Changing a nanobody against a C40 family peptidase

The target is a C40 family peptidase from Hydrocarboniphaga: MEVAEDVANSVAMRLVLSTADALVGTPYRLGGDSYDDIDCSALVQKAFRVAGLELPRTTRELAKIGEKVDRASLRPGDLLFYRWNRNRLHVAMYAGNNEIVHASPNAQQVTRTRLNSDWNRRLVSVRRLI

The starting nanobody, numbered sequentially rather than by an antibody scheme, is: DVQLVESGGGLVQPGGSLRLSCAASESIIRLNTMAWYRQGPGEQRELVAVISLLGITYYADSVKGRFTISRDNAKNMVYLLMSNLRPEDTAVYYCNRLNGEPWGQGTQVTVSS

Every structure and binding effect described here is predicted by computation, not measured.

What does N32E/I56Y do, when binder N32 in CDR1 rests against target R49 and V50, and binder I56 in CDR2 against target L15 and S18? Predicted affinity holds steady, and the starting design remains the incumbent. E32 forms salt bridges with target K46 and R49 and a hydrogen bond to Y35, while Y56 keeps the same partners. Shifts elsewhere may offset these gains: binder R97 pairs with target E54 but nears the like-charged R49, and binder L98 leaves target A12.

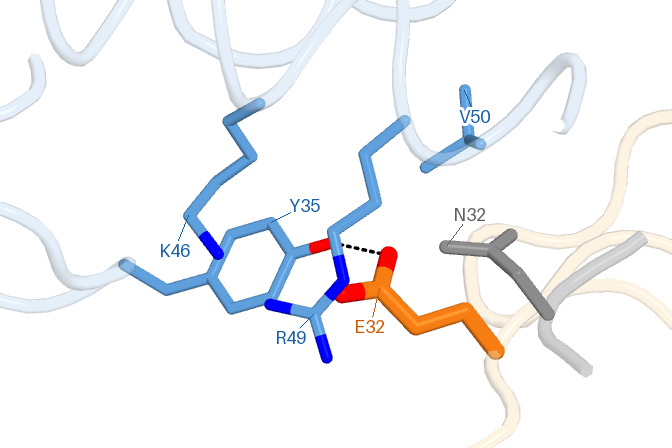
N32E beside target Y35, K46, R49 and V50, with the old side chain gray, the new one orange and target residues blue. In every panel, a dashed line is a polar contact in that particular model; the text goes by what most predictions agree on, which may be fewer bonds.

How does N32L fare, putting a hydrophobic side chain where asparagine meets target R49 and V50? Predicted affinity decreases. The candidate has no reliable modelled position on the target, but leucine may be a poor neighbor for the charged arginine.

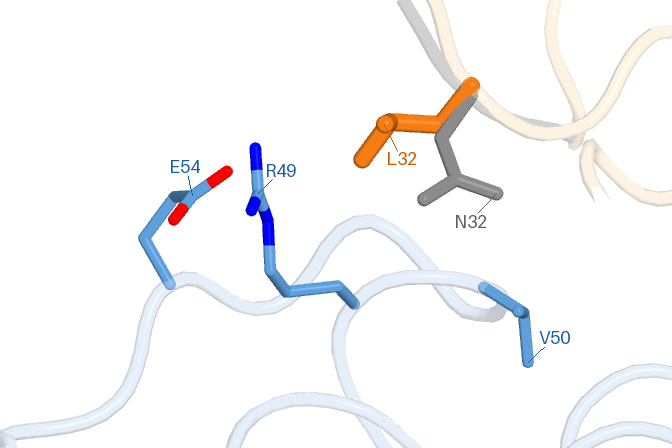
N32L with target R49, V50 and E54.

What about N32D, which places a short acid at the same spot by target R49 and V50? Predicted affinity is about the same, so the change is not kept. D32 trades the asparagine's packing for a salt bridge with target R49, apparently an even exchange.

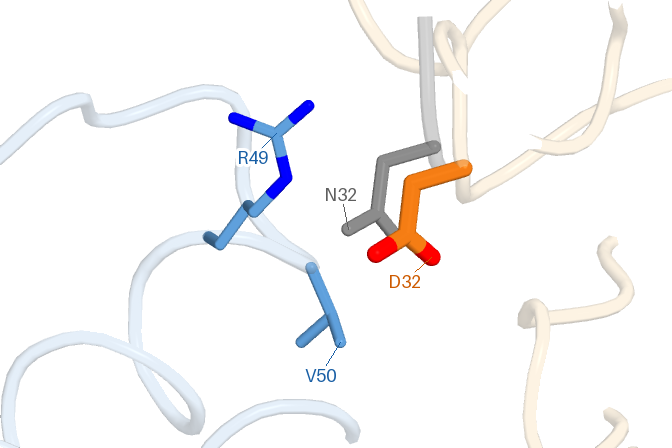
N32D with target R49 and V50.

Binder L54 in CDR2 leans on target Y35; what follows from L54M? There is no real change in predicted affinity, and the incumbent stays. The flexible methionine reaches target L23 as well as Y35, but binder N32 loses touch with target R49, which may cancel the gain.

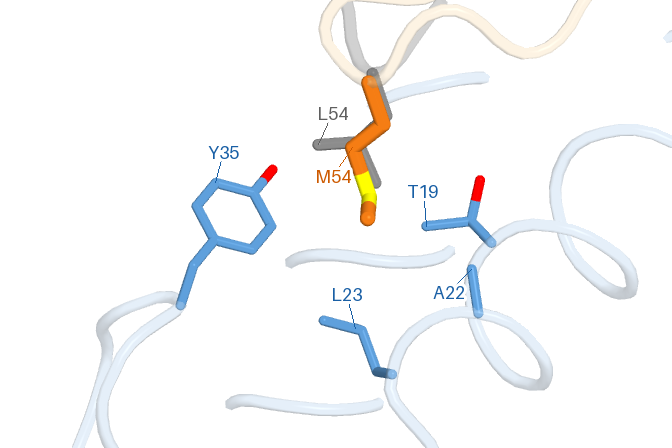
L54M with target T19, A22, L23 and Y35.

What happens with L98P, which replaces a CDR3 leucine touching target A12? Predicted affinity decreases sharply. No dependable complex emerges; proline restricts the backbone and lacks an amide hydrogen, so it may distort the loop.

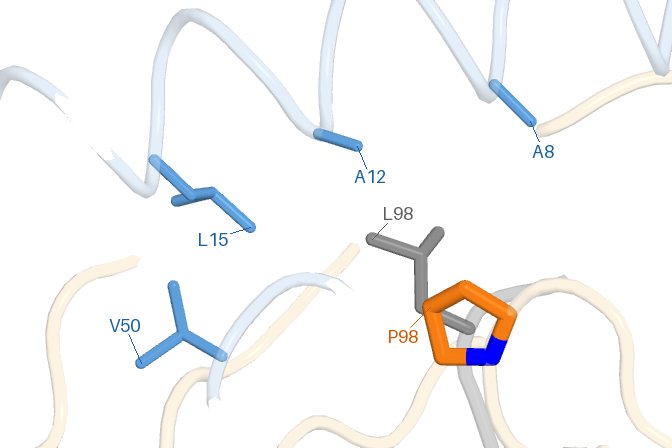
L98P laid onto the earlier design's pose, with target A8, A12, L15 and V50.

How does I29V/L54I turn out, given that binder I29 has no lasting target contact and L54 meets target Y35? Predicted affinity hardly moves, and neither change is kept. V29 still has no steady partner, while I54 gives up target Y35 and only grazes T19 and A22. The leucine's contact with the ring therefore seems dispensable here.

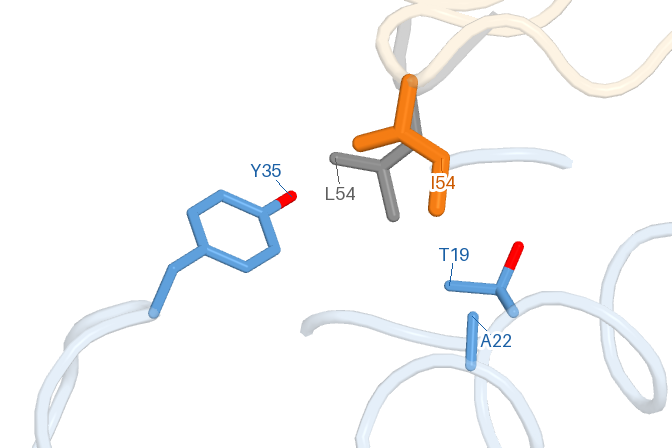
L54I with target T19, A22 and Y35.

How does N32H compare with the asparagine lying against target R49 and V50? It decreases predicted affinity, and its placement is uncertain. Histidine adds bulk without a negative charge to complement the arginine, which may be the difficulty.

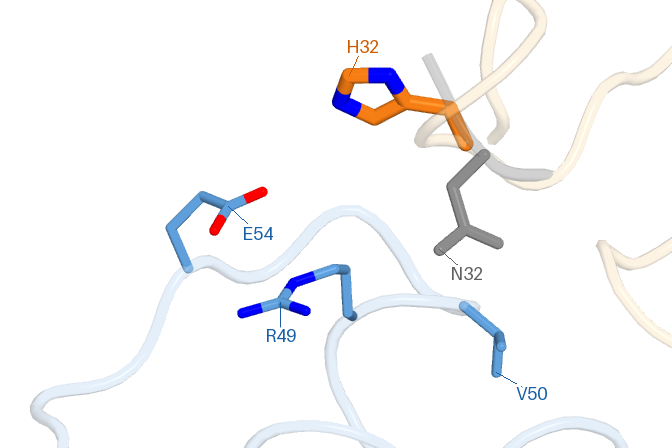
N32H with target R49, V50 and E54.

Binder T33 touches target V50 and hydrogen-bonds to its backbone, while binder I56 covers target L15 and S18; what does T33P/I56K do? Predicted affinity decreases, with no trustworthy contacts to inspect. Proline cannot donate threonine's hydrogen bond, and lysine brings charge toward a hydrophobic residue, so either change could be responsible.

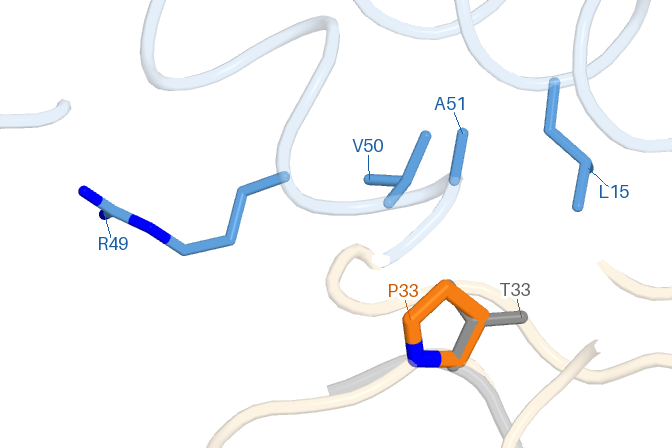
T33P laid onto the earlier design's pose, with target L15, R49, V50 and A51.

What comes of L98N/N99V, where binder L98 contacts target A12 and binder N99 just brushes target A8, A12 and A51? The result is a large decrease in predicted affinity, and the arrangement of the complex is unresolved. Losing leucine's hydrophobic side chain at 98 is a plausible cause, consistent with L98P, but N99V may contribute.

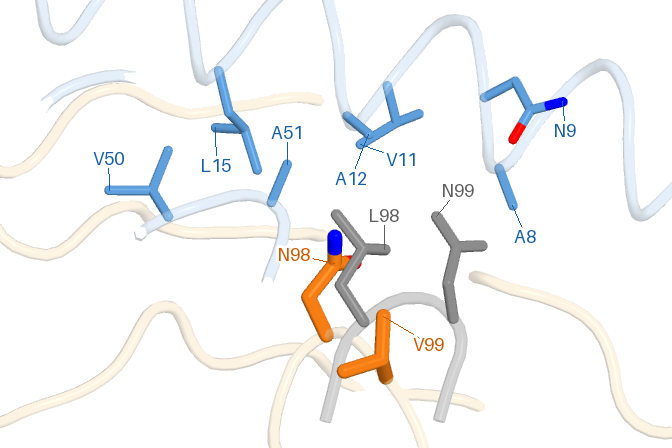
L98N/N99V with target A8, N9, V11, A12, L15, V50 and A51.

And N32W, which sets a large aromatic side chain where asparagine touches target R49 and V50? Predicted affinity decreases, without a reliable structure to show why. Since candidates with asparagine, aspartate or glutamate all outperform those with leucine, histidine or tryptophan, this position appears to prefer a small polar or acidic side chain.

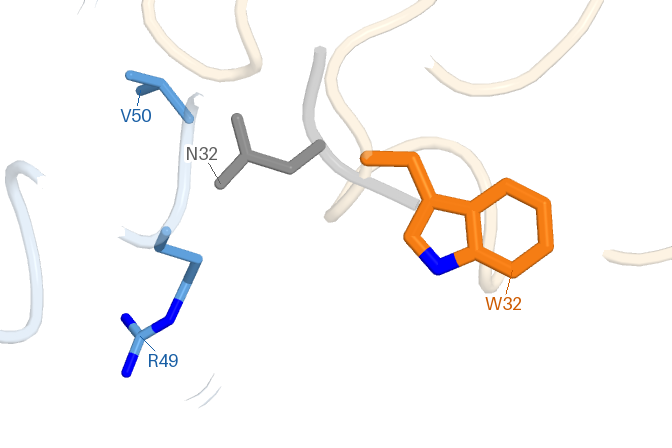
N32W with target R49 and V50.

What does L53D/Y58V do in CDR2, where L53 has no steady partner and Y58 sits on target V11? Predicted affinity increases greatly, and this candidate becomes the incumbent. D53 hydrogen-bonds to target Y35, and V58 nestles against target V11, R14 and L15. Binder V50, S52 and I56 gain contacts with target V11, V50 and T19, respectively, while binder N32, T33 and L98 lose their packing against target R49, V50 and A12. The smaller valine may let CDR2 settle closer to the target helix, though this candidate cannot separate the two changes.

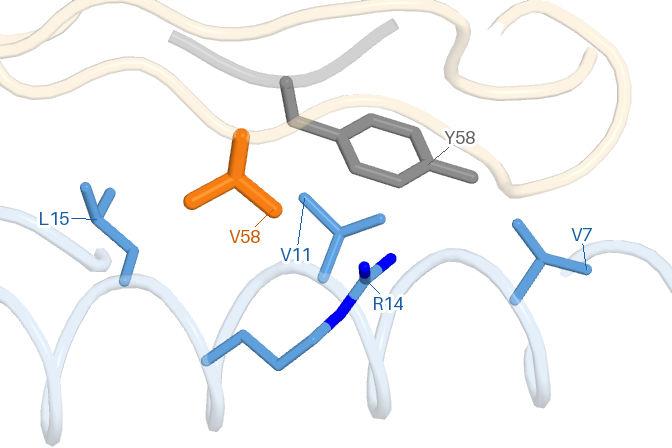
Y58V with target V7, V11, R14 and L15.

With binder V58 now against target V11, R14 and L15, what is the effect of V58F? Predicted affinity decreases. F58 touches target R14, L15 and S18 but not V11, and target R14 loses both its hydrogen bond to the backbone of binder Y59 and its salt bridge with binder D61. The ring probably takes too much room for this stretch to lie close.

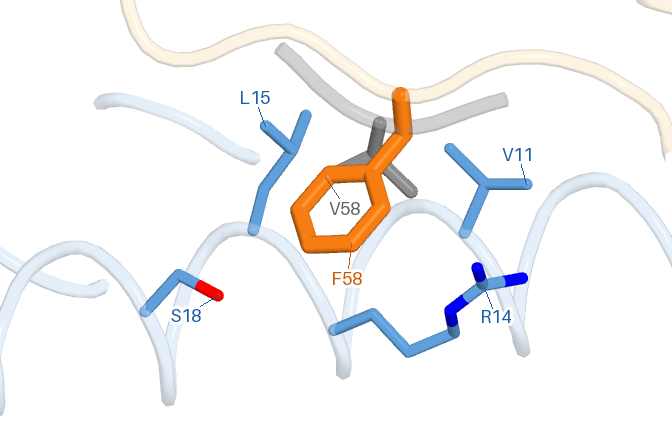
V58F with target V11, R14, L15 and S18.

In the incumbent, binder L98 rests on target A51; how does L98I fare? Predicted affinity increases, and the change joins L53D/Y58V in a new incumbent. I98 keeps that contact, and binder N99 gains a hydrogen bond to the backbone of target A51. Branching nearer the backbone may help position the neighboring residue while preserving hydrophobic character.

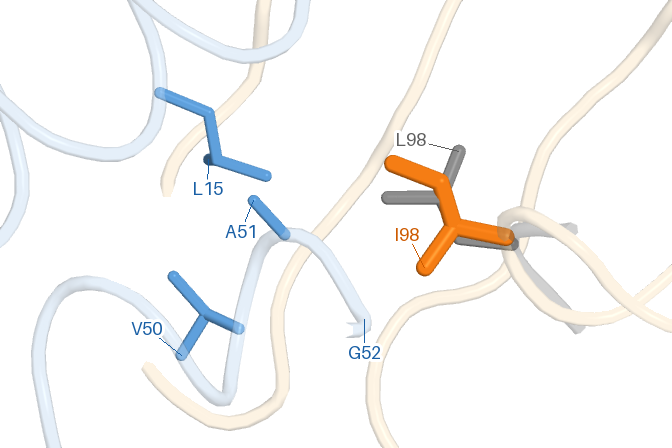
L98I with target L15, V50, A51 and G52.

What about D53T/Y59F, when binder D53 hydrogen-bonds to target Y35 and the backbone of binder Y59 to target R14? Predicted affinity is essentially unchanged, so the incumbent stays. F59 retains the backbone bond, which needs no tyrosine hydroxyl. T53 has no lasting contact, and binder S52 parts from target V50. The bond to target Y35 thus seems optional, though a small polar residue at 53 may still matter.

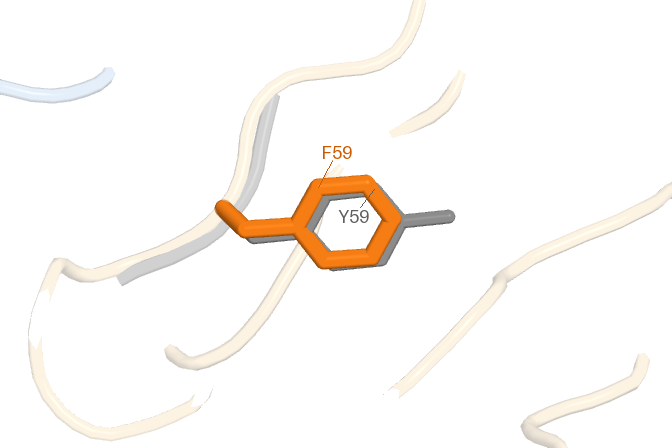
Y59F, with no target residue near enough to be drawn.

How does L54N/I56F fare, with binder L54 on target Y35 and binder I56 across target L15, S18 and T19? Predicted affinity decreases steeply, and the candidate cannot be placed with confidence. An aromatic residue at 56 was tolerated in N32E/I56Y, so the cause may be the polar residue at 54, or less room for a ring in the present interface.

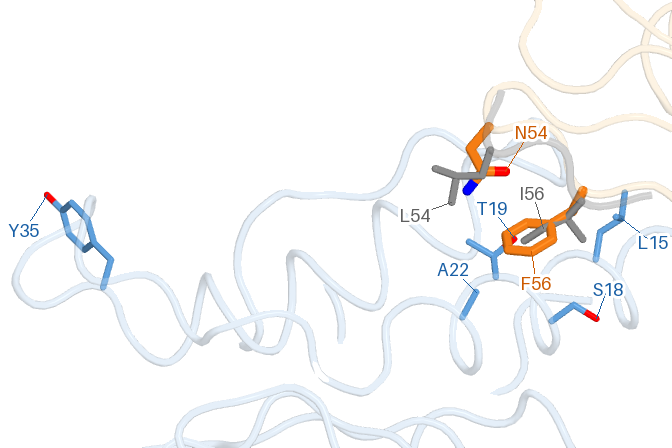
L54N/I56F with target L15, S18, T19, A22 and Y35.

What follows from V58T, which swaps a methyl group for a hydroxyl where binder V58 meets target V11, R14 and L15? Predicted affinity decreases. T58 still touches target R14 and L15, but exchanges its packing against V11 for a hydrogen bond to that residue's backbone, and binder D53 loses its bond to target Y35. Threonine is nearly the same shape as valine, so this spot probably rewards hydrophobic character as well as small size.

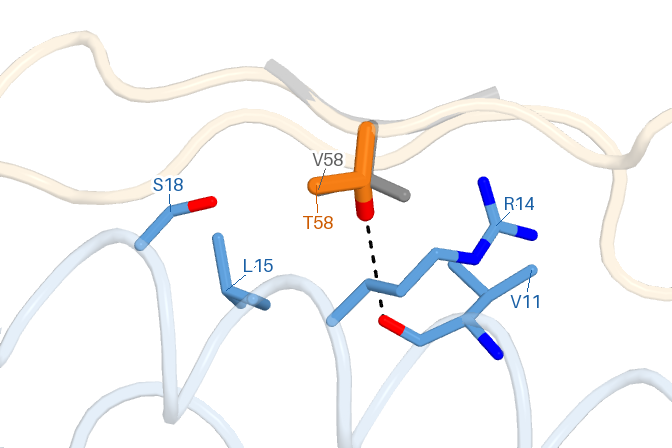
V58T with target V11, R14, L15 and S18.

What does D53R do, reversing the charge of the residue that hydrogen-bonds to target Y35? A large decrease in predicted affinity follows, with no dependable complex. Because threonine was tolerated without that bond, its loss is unlikely to be the whole reason. Arginine may be too long, or be repelled by target R49.

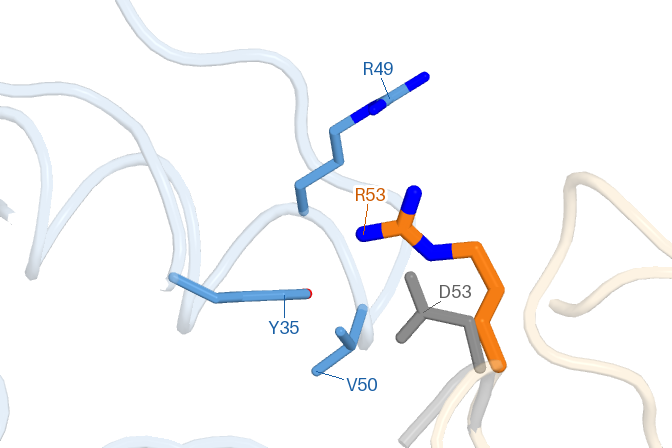
D53R laid onto the earlier design's pose, with target Y35, R49 and V50.

The best design overall carries L53D/Y58V/L98I, with a predicted affinity far above that of the start and an interface modelled with moderate confidence. Its sequence is: DVQLVESGGGLVQPGGSLRLSCAASESIIRLNTMAWYRQGPGEQRELVAVISDLGITVYADSVKGRFTISRDNAKNMVYLLMSNLRPEDTAVYYCNRINGEPWGQGTQVTVSS

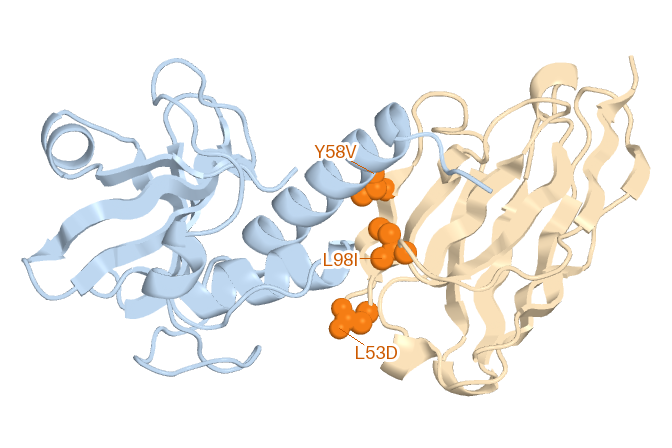
The whole final complex, with the target pale blue, the binder pale orange and the side chains changed by L53D/Y58V/L98I as orange spheres.

What does this target want from a binder? The predictions favor a close hydrophobic fit between CDR2 and the target helix bearing V11, R14, L15, S18 and T19, carried by binder V50, I56 and V58. Position 58 is best small and nonpolar, with valine preferred to phenylalanine or threonine. Beside it, binder D61 and the backbone of Y59 hold target R14, while framework residues Y37, Q44, R45 and L47 cover the target's N-terminal stretch. In CDR3, isoleucine is favored at 98 against target A51, and binder N99 and T33 hydrogen-bond to the backbones of target A51 and V50.

Near target Y35 and R49, the predictions favor asparagine or an acid at binder position 32, a short polar or acidic residue at 53, and a hydrophobic one at 54. They argue against leucine or rings at 32, arginine at 53 and proline at 98, as well as the pairs T33P/I56K, L98N/N99V and L54N/I56F, whose individual effects are unresolved. An added salt bridge or hydrogen bond does not by itself ensure an increase in predicted affinity, especially when it replaces existing packing.